Designing an antibody Fv against a BolA-like protein

Target sequence: MSRIERIQEKLSVLKPHFQEIIDESYKHASHYDGIHSHIKIRIAAETLQGKSLIVSHRTINNLLADEFNSGLHALSIEVI

Starting design: VH: QVQLVESGGGVVQPGGSLRLSCAASGFKRHGYYMHWVRQVPGKGLEWVAIIFSYGGLKYYADSVQGRFTISRDNSKKTLFLRMNSLRAEDTAVYYCAKEADEYSPFQYWGQGTLVTVSS VL: DIQMTQSPSTLSASVGDRVTITCRASQGAPENLAWYQQKPGKAPKLLIYKGKTLESGVPSRFSGSGSGTEFTLTITSLQPEDFATYYCQQNPPGPTFGQGTKVEIK

A model of the two together, with the target as the first chain:
Amino acid sequence: MSRIERIQEKLSVLKPHFQEIIDESYKHASHYDGIHSHIKIRIAAETLQGKSLIVSHRTINNLLADEFNSGLHALSIEVI
Amino acid sequence: QVQLVESGGGVVQPGGSLRLSCAASGFKRHGYYMHWVRQVPGKGLEWVAIIFSYGGLKYYADSVQGRFTISRDNSKKTLFLRMNSLRAEDTAVYYCAKEADEYSPFQYWGQGTLVTVSS
Amino acid sequence: DIQMTQSPSTLSASVGDRVTITCRASQGAPENLAWYQQKPGKAPKLLIYKGKTLESGVPSRFSGSGSGTEFTLTITSLQPEDFATYYCQQNPPGPTFGQGTKVEIK
Repeated sequence: MSRIERIQEKLSVLKPHFQEIIDESYKHASHYDGIHSHIKIRIAAETLQGKSLIVSHRTINNLLADEFNSGLHALSIEVI
Repeated sequence: QVQLVESGGGVVQPGGSLRLSCAASGFKRHGYYMHWVRQVPGKGLEWVAIIFSYGGLKYYADSVQGRFTISRDNSKKTLFLRMNSLRAEDTAVYYCAKEADEYSPFQYWGQGTLVTVSS
Repeated sequence: DIQMTQSPSTLSASVGDRVTITCRASQGAPENLAWYQQKPGKAPKLLIYKGKTLESGVPSRFSGSGSGTEFTLTITSLQPEDFATYYCQQNPPGPTFGQGTKVEIK
């Protein structure tokens, strides 16, 4: 599975009604291996409603922990 | 294995600025949380700021919001705290700390660096 | 924000005593609570995490219990090296420390 597909699967536990996973790796000229090293996530989910930004970001970071150990270098999160 | 060493403490006047550093080594994972925690001598622990190693999350205690900036140098695993508009109540020992990889307590602490804000 | 309140603030005890320190969260806290020991001039040291799990190398005379908003640290036979200040901590949301409990020699 690609990194994008793995992220989609991992985020599904939050039951999002909107999610968008954007590859931003092209903005980093020194990163040419094509492995989706820089990702932006836009997400809306009932499970995140009413939580602070720090709690929401920690929840998502923790779900994706294995990706940071396998080549994810940067993650930007927008909770809608 | 994990070692944290703070530096950059010293004496500054009110309204001054200072940058603290935390040299870190021995980490097993690439995704981790680092914190600054401070302690007025003889008093309790006060959390100051959090950063996630690969960006996306920085958060501050209300008492320092807008005055302090947490940052890191990815290549050197160095954590920083830039402190501006310092006040007498910012006088404390500043610790850097790392969360455990599988859970959220502060498993590793540096030895601390003293910041004194006085005229 | 969650506030953590420890009691007592100071506790006098003798070697061999059983001591109990209580930590209460101001609102619904998960069981994700830690206890730290700090000696003068030293950084805090993790003792217990997730309310009751001993950190590696911590003597079995230390134990943690509790759930919800109230947690307890117990030392079943106080030793000379246990005279220190103890802090509880909840994280997340944001780390919040109790004000500390100083355990002093009687």

The site combines a helical face of the target, including Ile54, His57, Arg58, Asn61 and Phe68, with the loop and strand from Leu72 to Ile77. Binder residues are marked VH or VL and numbered sequentially along each chain; unmarked residues belong to the target. Nothing here has been made or tested, and all structures and binding effects are predictions. The starting design is our first lead.

Would VH Ile50Trp + Leu57Ser make the binder better? Probably not; it looks far worse. Both original side chains lie against the target's Ile54, and VH Leu57 also meets His57. The candidate has no reliable placement, so we can only infer that tryptophan crowds this hydrophobic patch or serine leaves it uncovered.

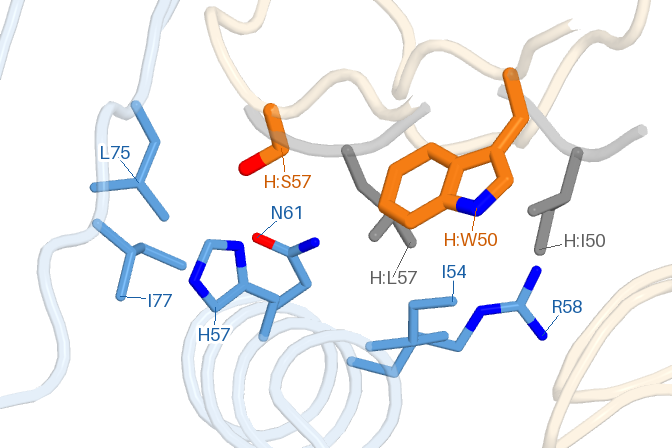
VH Ile50Trp + Leu57Ser near target Ile54 and His57, with old side chains gray, new ones orange and target residues blue. Each close-up shows one of several predicted models, with close polar atoms joined by dashes; a bond that most other predictions lack is treated as absent in the text.

How should we categorise VH Tyr33Phe + Tyr54Asn + Ala100Ile? As strongly affinity-reducing, by prediction. VH Tyr33 rests on Arg58 and hydrogen-bonds to Asn61, VH Tyr54 covers Phe68 and His73, and VH Ala100 makes no steady contact. No dependable pose emerges. Phenylalanine lacks the bonding hydroxyl and asparagine offers little hydrophobic surface, so either could be responsible.

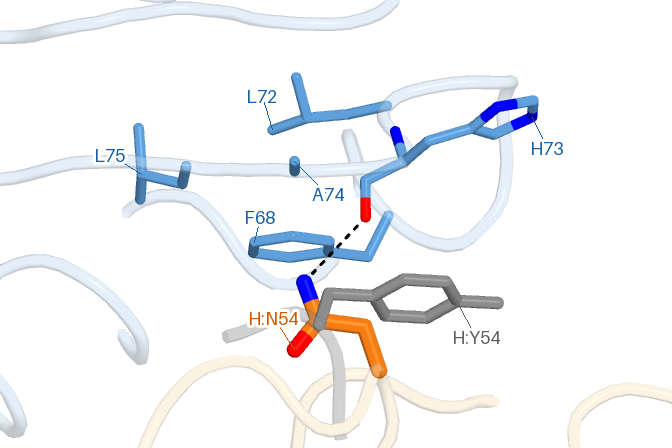
VH Tyr54Asn near target Phe68 and His73.

Does the VH Tyr33Glu + Gly55Pro + Gly56Leu candidate hold onto the target as well as before? No, it is predicted to hold far less well, and its position is uncertain. Glutamate might seem to suit Arg58, but it removes the ring lying there. Both glycines skim Leu75, and replacing them may also strain their CDR-H2 turn.

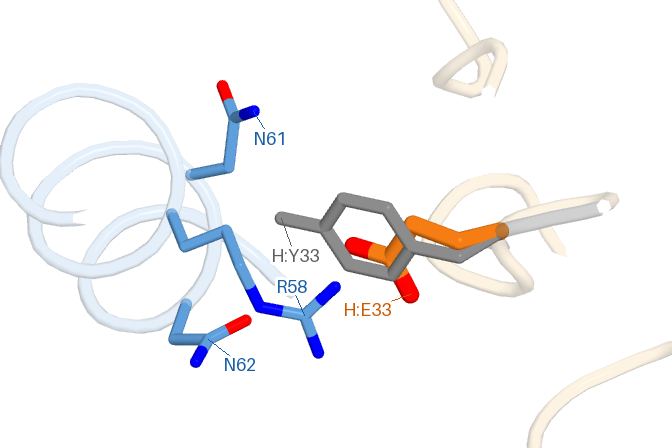
VH Tyr33Glu, laid onto the lead's pose, near target Arg58 and Asn61.

True or false: the VH Arg29Phe + Tyr33Phe + Lys58Ala candidate and the current lead bind about equally? False; the candidate is predicted to bind worse. VH Arg29 only grazes Ala65 and Asn69, and VH Lys58 has no lasting contact. With no trustworthy pose, suspicion falls again on the missing hydroxyl at VH 33, though it is not isolated.

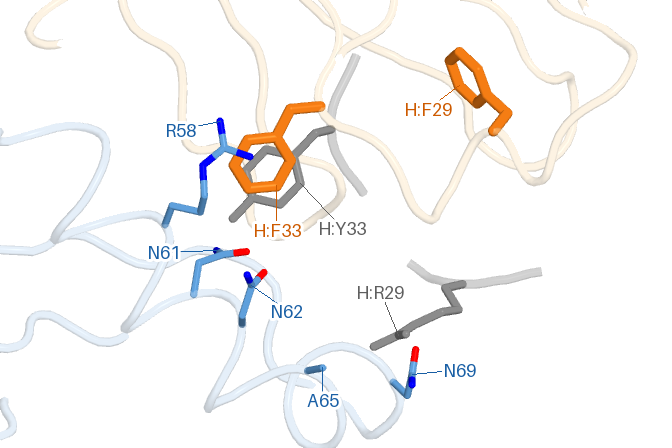
VH Tyr33Phe + Arg29Phe near target Arg58, Asn61, Ala65 and Asn69.

Does VH Gly31Thr + Gly55Thr + VL Pro93Leu improve binding, or is it a liability? It is a predicted liability. The original residues brush Phe68, Leu75 and Val55 respectively, and the larger replacements yield no settled pose. Glycine can adopt backbone angles that branched threonine resists, which may matter in the turn.

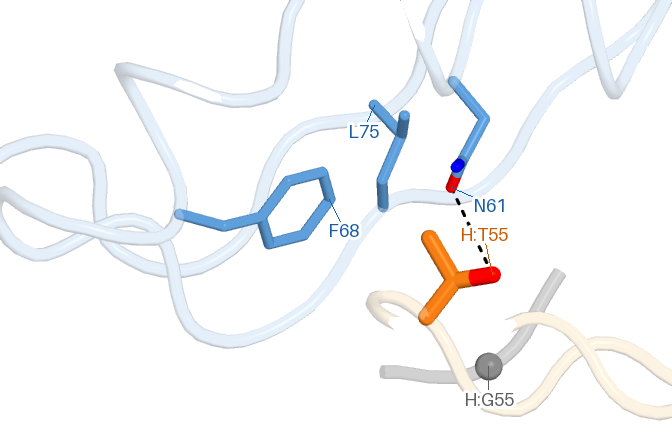
VH Gly55Thr near target Phe68 and Leu75.

Is binding better after VH Gly31Asp + Phe52Arg + Gly55His, or not? Not; it is expected to be far worse, and the complex cannot be placed reliably. VH Phe52 sits against Asn61 and Phe68. Arginine would put a positive charge there, near the target's Arg58, while both lightly touching glycines also acquire side chains.

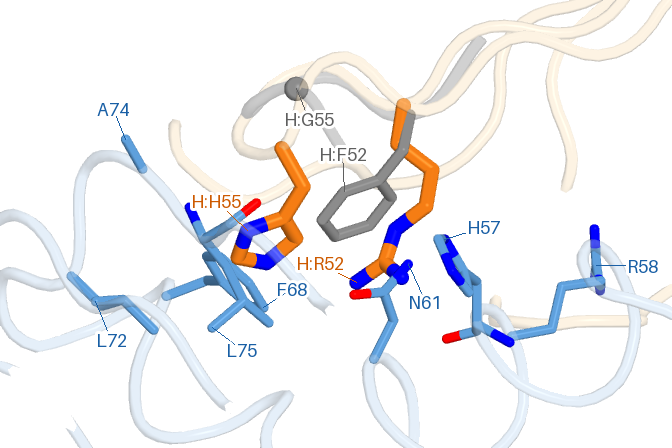
VH Phe52Arg + Gly55His, laid onto the lead's pose, near target Asn61, Phe68 and Leu75.

Would VH Gly56Phe + Glu99Tyr help? Probably not; binding looks far weaker, with no convincing pose. VH Glu99 forms a salt bridge with Arg58 that neutral tyrosine cannot reproduce. A rigid ring may also fit poorly where VH Gly56 skims His57 and Leu75.

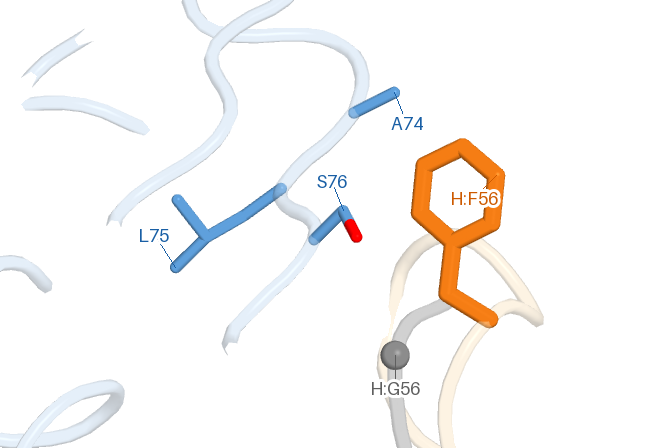
VH Gly56Phe, laid onto the lead's pose, near target Ala74, Leu75 and Ser76.

Is VH Gly31Ala + Gly55Ile + VL Pro93Leu affinity-enhancing, affinity-reducing or neutral? The prediction is affinity-reducing. Light contacts with Phe68, Leu75 and Val55 again give way to an uncertain pose. Proline, threonine, histidine and isoleucine at VH 55 have all accompanied losses, suggesting that the turn needs glycine, although other substitutions were always present.

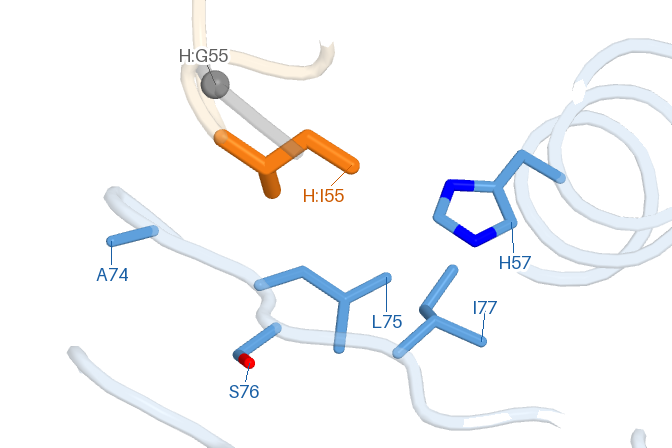
VH Gly55Ile near target His57 and Leu75.

Does the Fv hold on as well with VH Gly31Tyr + Ser53Asn? Yes, and it is predicted to hold better. Where glycine only grazed Phe68, VH Tyr31 rests against it, and VH His30 moves its hydrogen bond from Asn69 to the Phe68 backbone. VH 53 makes no steady contact either way, so the added aromatic surface is the likelier cause. This candidate becomes the current lead.

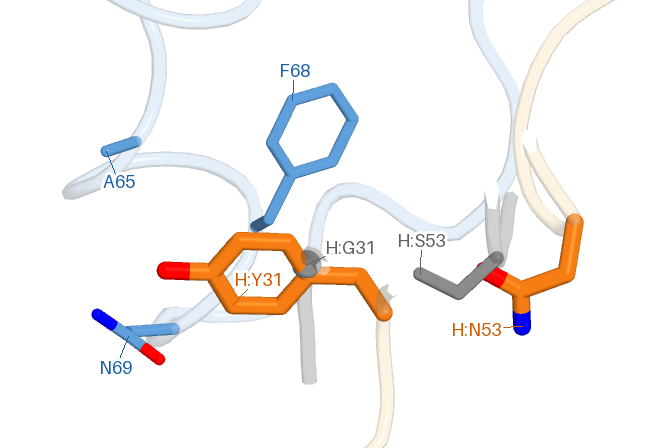
VH Gly31Tyr + Ser53Asn near target Ala65, Phe68 and Asn69.

Is it true that VH Phe52Ser + Leu57Thr + Tyr59Phe + VL Pro93Ser leaves binding about equal? No, modelled binding is worse. VH Thr57 gains hydrogen bonds to His57 and Asn61 but leaves Ile54, VH Phe59 adds His57, and VL Ser93 only brushes Val55. Meanwhile VH Ser52 loses Phe68, as do VH His30 and Tyr31, and VH Tyr54 loses a backbone bond to Leu75. The new polar contacts apparently cannot repay those losses.

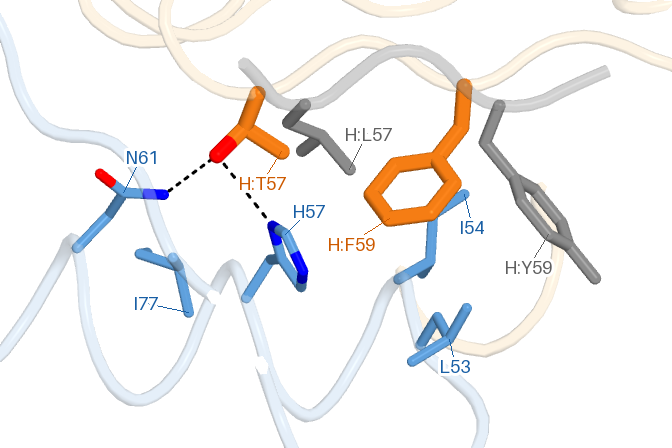
VH Leu57Thr + Tyr59Phe near target Leu53, Ile54, His57 and Asn61.

Is VH His30Arg + Ser104Gly an improvement or a liability? A liability, as computed. VH His30 bonds to the Phe68 backbone and lies against Phe68 and Asn69, whereas arginine here merely reaches His73. VH 104 grazes Arg58 before and after, though glycine could loosen CDR-H3.

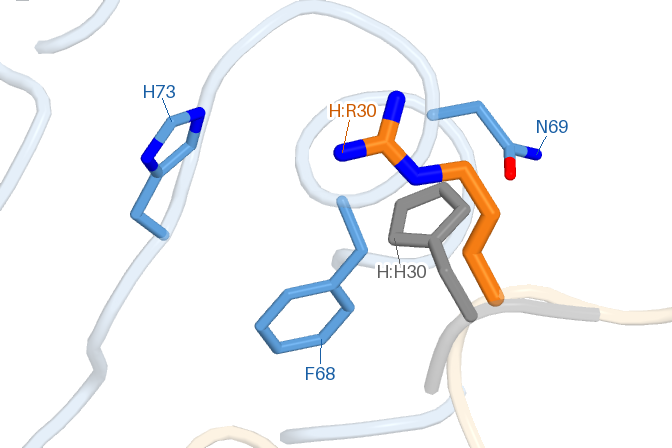
VH His30Arg near target Phe68, Asn69 and His73.

Is binding better after VH Lys28Leu + Leu57Ile? Not better; it is predicted to be about unchanged. VH 28 stays out of contact, while VH Ile57 keeps His57 and exchanges Ile54 for Ile77. The pose shifts: VH His30, Tyr31 and Phe52 lose their Phe68 contacts, but VH Tyr32 bonds to the Ala65 backbone and VH Tyr33 to Asn62. These changes seem to cancel, and the lead stands.

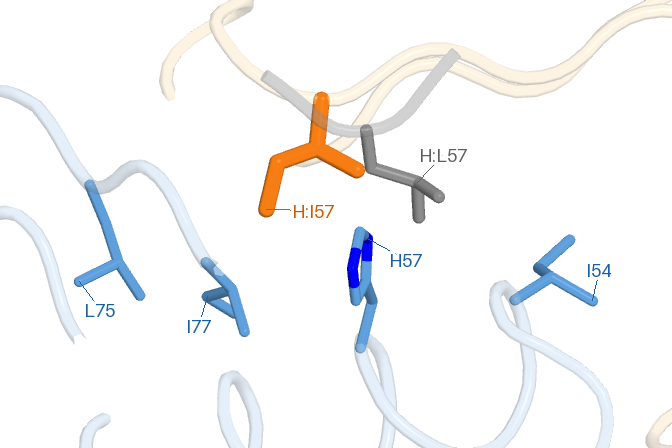
VH Leu57Ile near target Ile54, His57 and Ile77.

Would VH Ser104Gly + VL Asn91Gly make a better binder? Probably not; it looks far worse and has no dependable pose. VH Ser104 just brushes Arg58 and VL Asn91 has no steady contact, so the contacts explain little. Glycines in both CDR3 loops may make them too flexible.

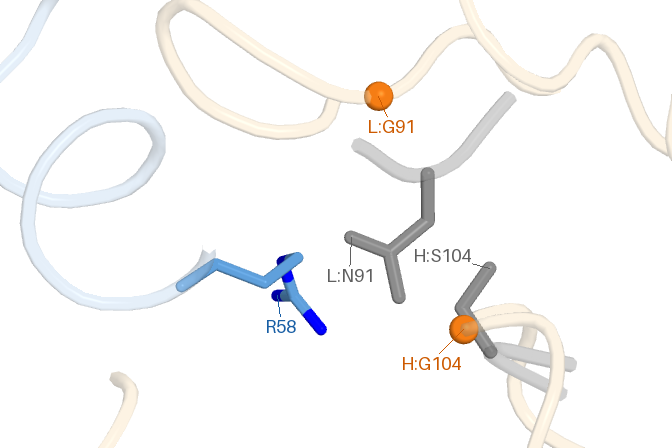
VH Ser104Gly + VL Asn91Gly near target Arg58.

Which category fits VH Gly56Lys + Leu57Ile + VL Pro93Ser + Pro95Gly? Roughly affinity-neutral, by prediction. VH Lys56 loses glycine's backbone bond to Leu75, VH Ile57 keeps only His57, and the VL positions contribute little before or after. In a shifted pose, VH Tyr54 also loses its Leu75 bond, but VH Phe52 moves from Phe68 to His57 and Arg58, and VH Tyr33 bonds to Asn62, perhaps compensating. The lead is unchanged.

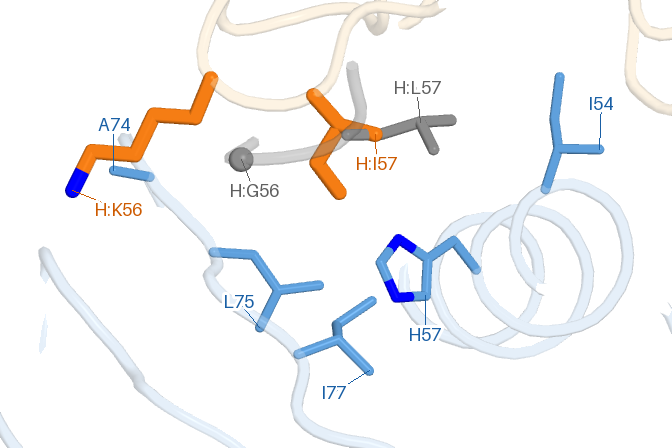
VH Leu57Ile + Gly56Lys near target Ile54, His57 and Leu75.

Does the VH Tyr54Ile + Tyr59Val + Ser104Leu candidate hold on as well as before? Yes, and far better in the prediction. VH Ile54 keeps tyrosine's contacts with Phe68 and His73 and its backbone bond to Leu75. VH Val59 still meets Leu53 and Ile54, VH Leu104 still grazes Arg58, and VH Leu57 newly reaches Leu53. Such similar contacts hardly explain the size of the gain; compact hydrophobic side chains may simply fit more closely. All three substitutions enter the current lead.

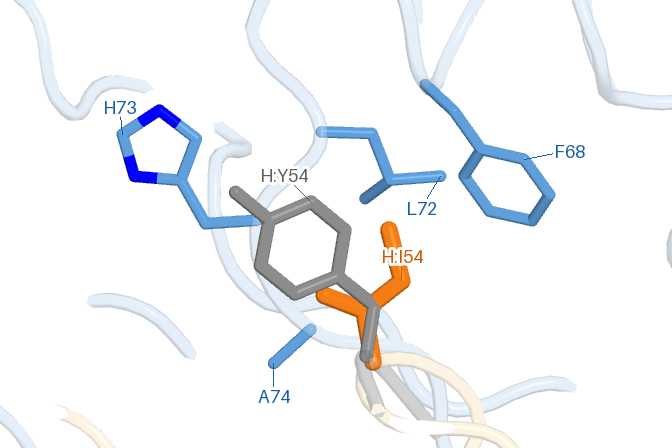
VH Tyr54Ile near target Phe68 and His73.

True or false: the VH Leu57Tyr + Lys58Met + VL Asn91Tyr candidate binds about as well as the current lead? False; predicted binding is far worse. Yet VH Tyr57 adds Ile54 to leucine's contacts with Leu53 and His57, VL Tyr91 turns a light touch on Arg58 into a hydrogen bond, and VH 58 still skims Leu53. The contacts do not explain the loss, though the rings may crowd the interface.

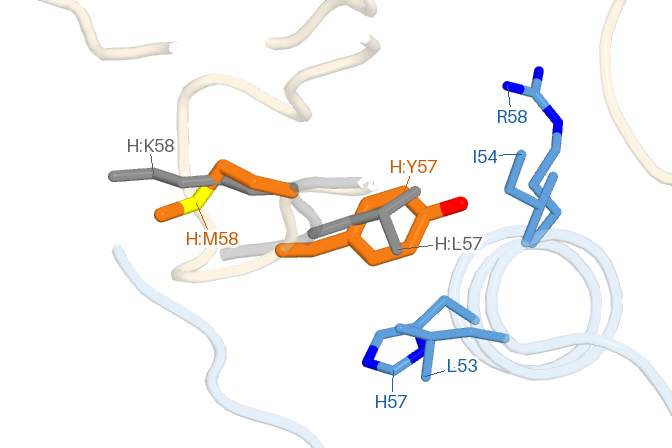
VH Leu57Tyr + Lys58Met near target Leu53, Ile54 and His57.

Does VH Phe52Leu + Ile54Asn + VL Gly51Ala improve binding or harm it? It is predicted to harm it greatly, leaving no reliable pose. VL Gly51 has no steady contact, but VH Phe52 and Ile54 both lie against Phe68. Removing the ring from one and making the other polar plausibly uncovers that hydrophobic surface.

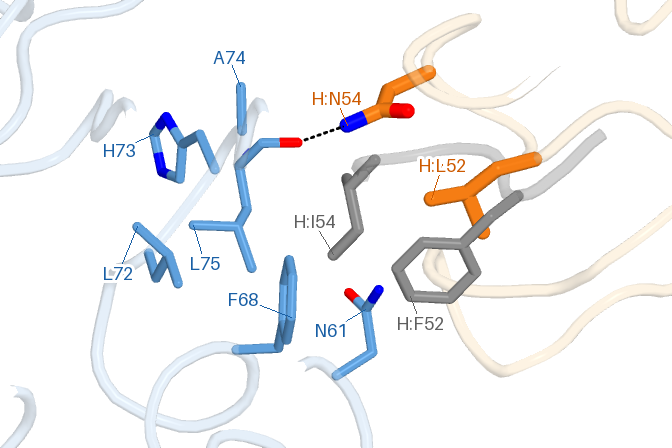
VH Ile54Asn + Phe52Leu near target Asn61, Phe68 and His73.

Is binding better after VH His30Arg + Gly56Ser + VL Asn32Trp + Pro92Tyr, or not? Better, the prediction says. VH Arg30 keeps the bond to the Phe68 backbone, adds one to the Leu72 backbone and lies along His73. VH Ser56, where glycine only skimmed Leu75, pairs with its backbone, meets Ser76 and bonds to the Ile77 backbone. VL Tyr92 covers Val55, which proline only brushed, while VL 32 stays out of contact. Arginine at VH 30 accompanied a loss earlier, so its value may depend on its surroundings, and no single substitution can be credited. All four are kept.

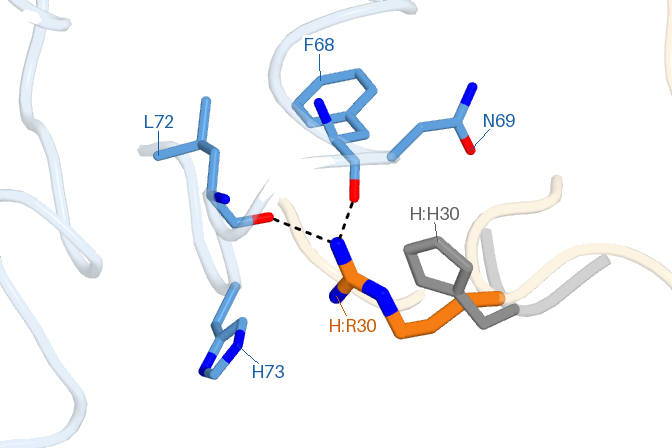
VH His30Arg near target Phe68, Leu72 and His73.

That candidate is the best overall, predicted to bind far better than the start and with a confidently modelled interface. It carries VH His30Arg + Gly31Tyr + Ser53Asn + Tyr54Ile + Gly56Ser + Tyr59Val + Ser104Leu + VL Asn32Trp + Pro92Tyr.

Final design: VH: QVQLVESGGGVVQPGGSLRLSCAASGFKRRYYYMHWVRQVPGKGLEWVAIIFNIGSLKVYADSVQGRFTISRDNSKKTLFLRMNSLRAEDTAVYYCAKEADEYLPFQYWGQGTLVTVSS VL: DIQMTQSPSTLSASVGDRVTITCRASQGAPEWLAWYQQKPGKAPKLLIYKGKTLESGVPSRFSGSGSGTEFTLTITSLQPEDFATYYCQQNYPGPTFGQGTKVEIK

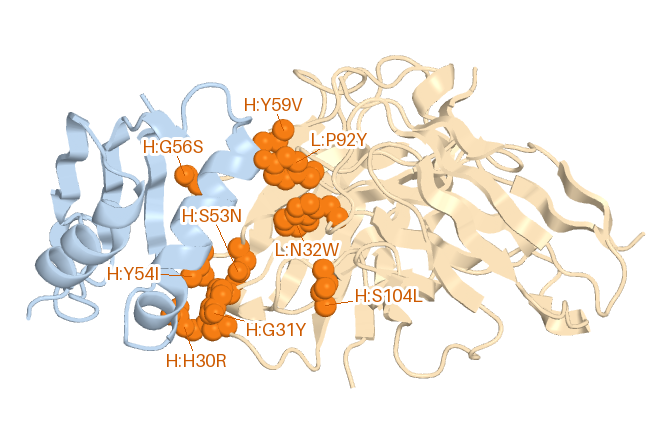
The whole final complex, with the target pale blue, the binder pale orange and side chains that differ from the start as orange spheres.

So what does this target want from a binder? The predictions favor hydrophobic cover for two patches. Around Phe68, that means aromatic rings at VH 31 and 52 and isoleucine at VH 54. Around Leu53, Ile54 and His57, it means modest aliphatic side chains at VH 50, 57 and 59, with VL Tyr92 on neighbouring Val55. Between the patches, they favor VH Tyr33 against Arg58 and Asn61, and VH Glu99 to pair with Arg58's charge. At the edge, VH Arg30 and the small, polar VH Ser56 supply hydrogen bonds to the target's backbone.

The predictions argue against polar residues at VH 52, 54 or 57, large rings at VH 50, 56 or 57, glycine at VH 104, and replacing VH Tyr33, Gly55, Glu99 or VL Asn91. Because every substitution came with others, these preferences remain inferences from combinations.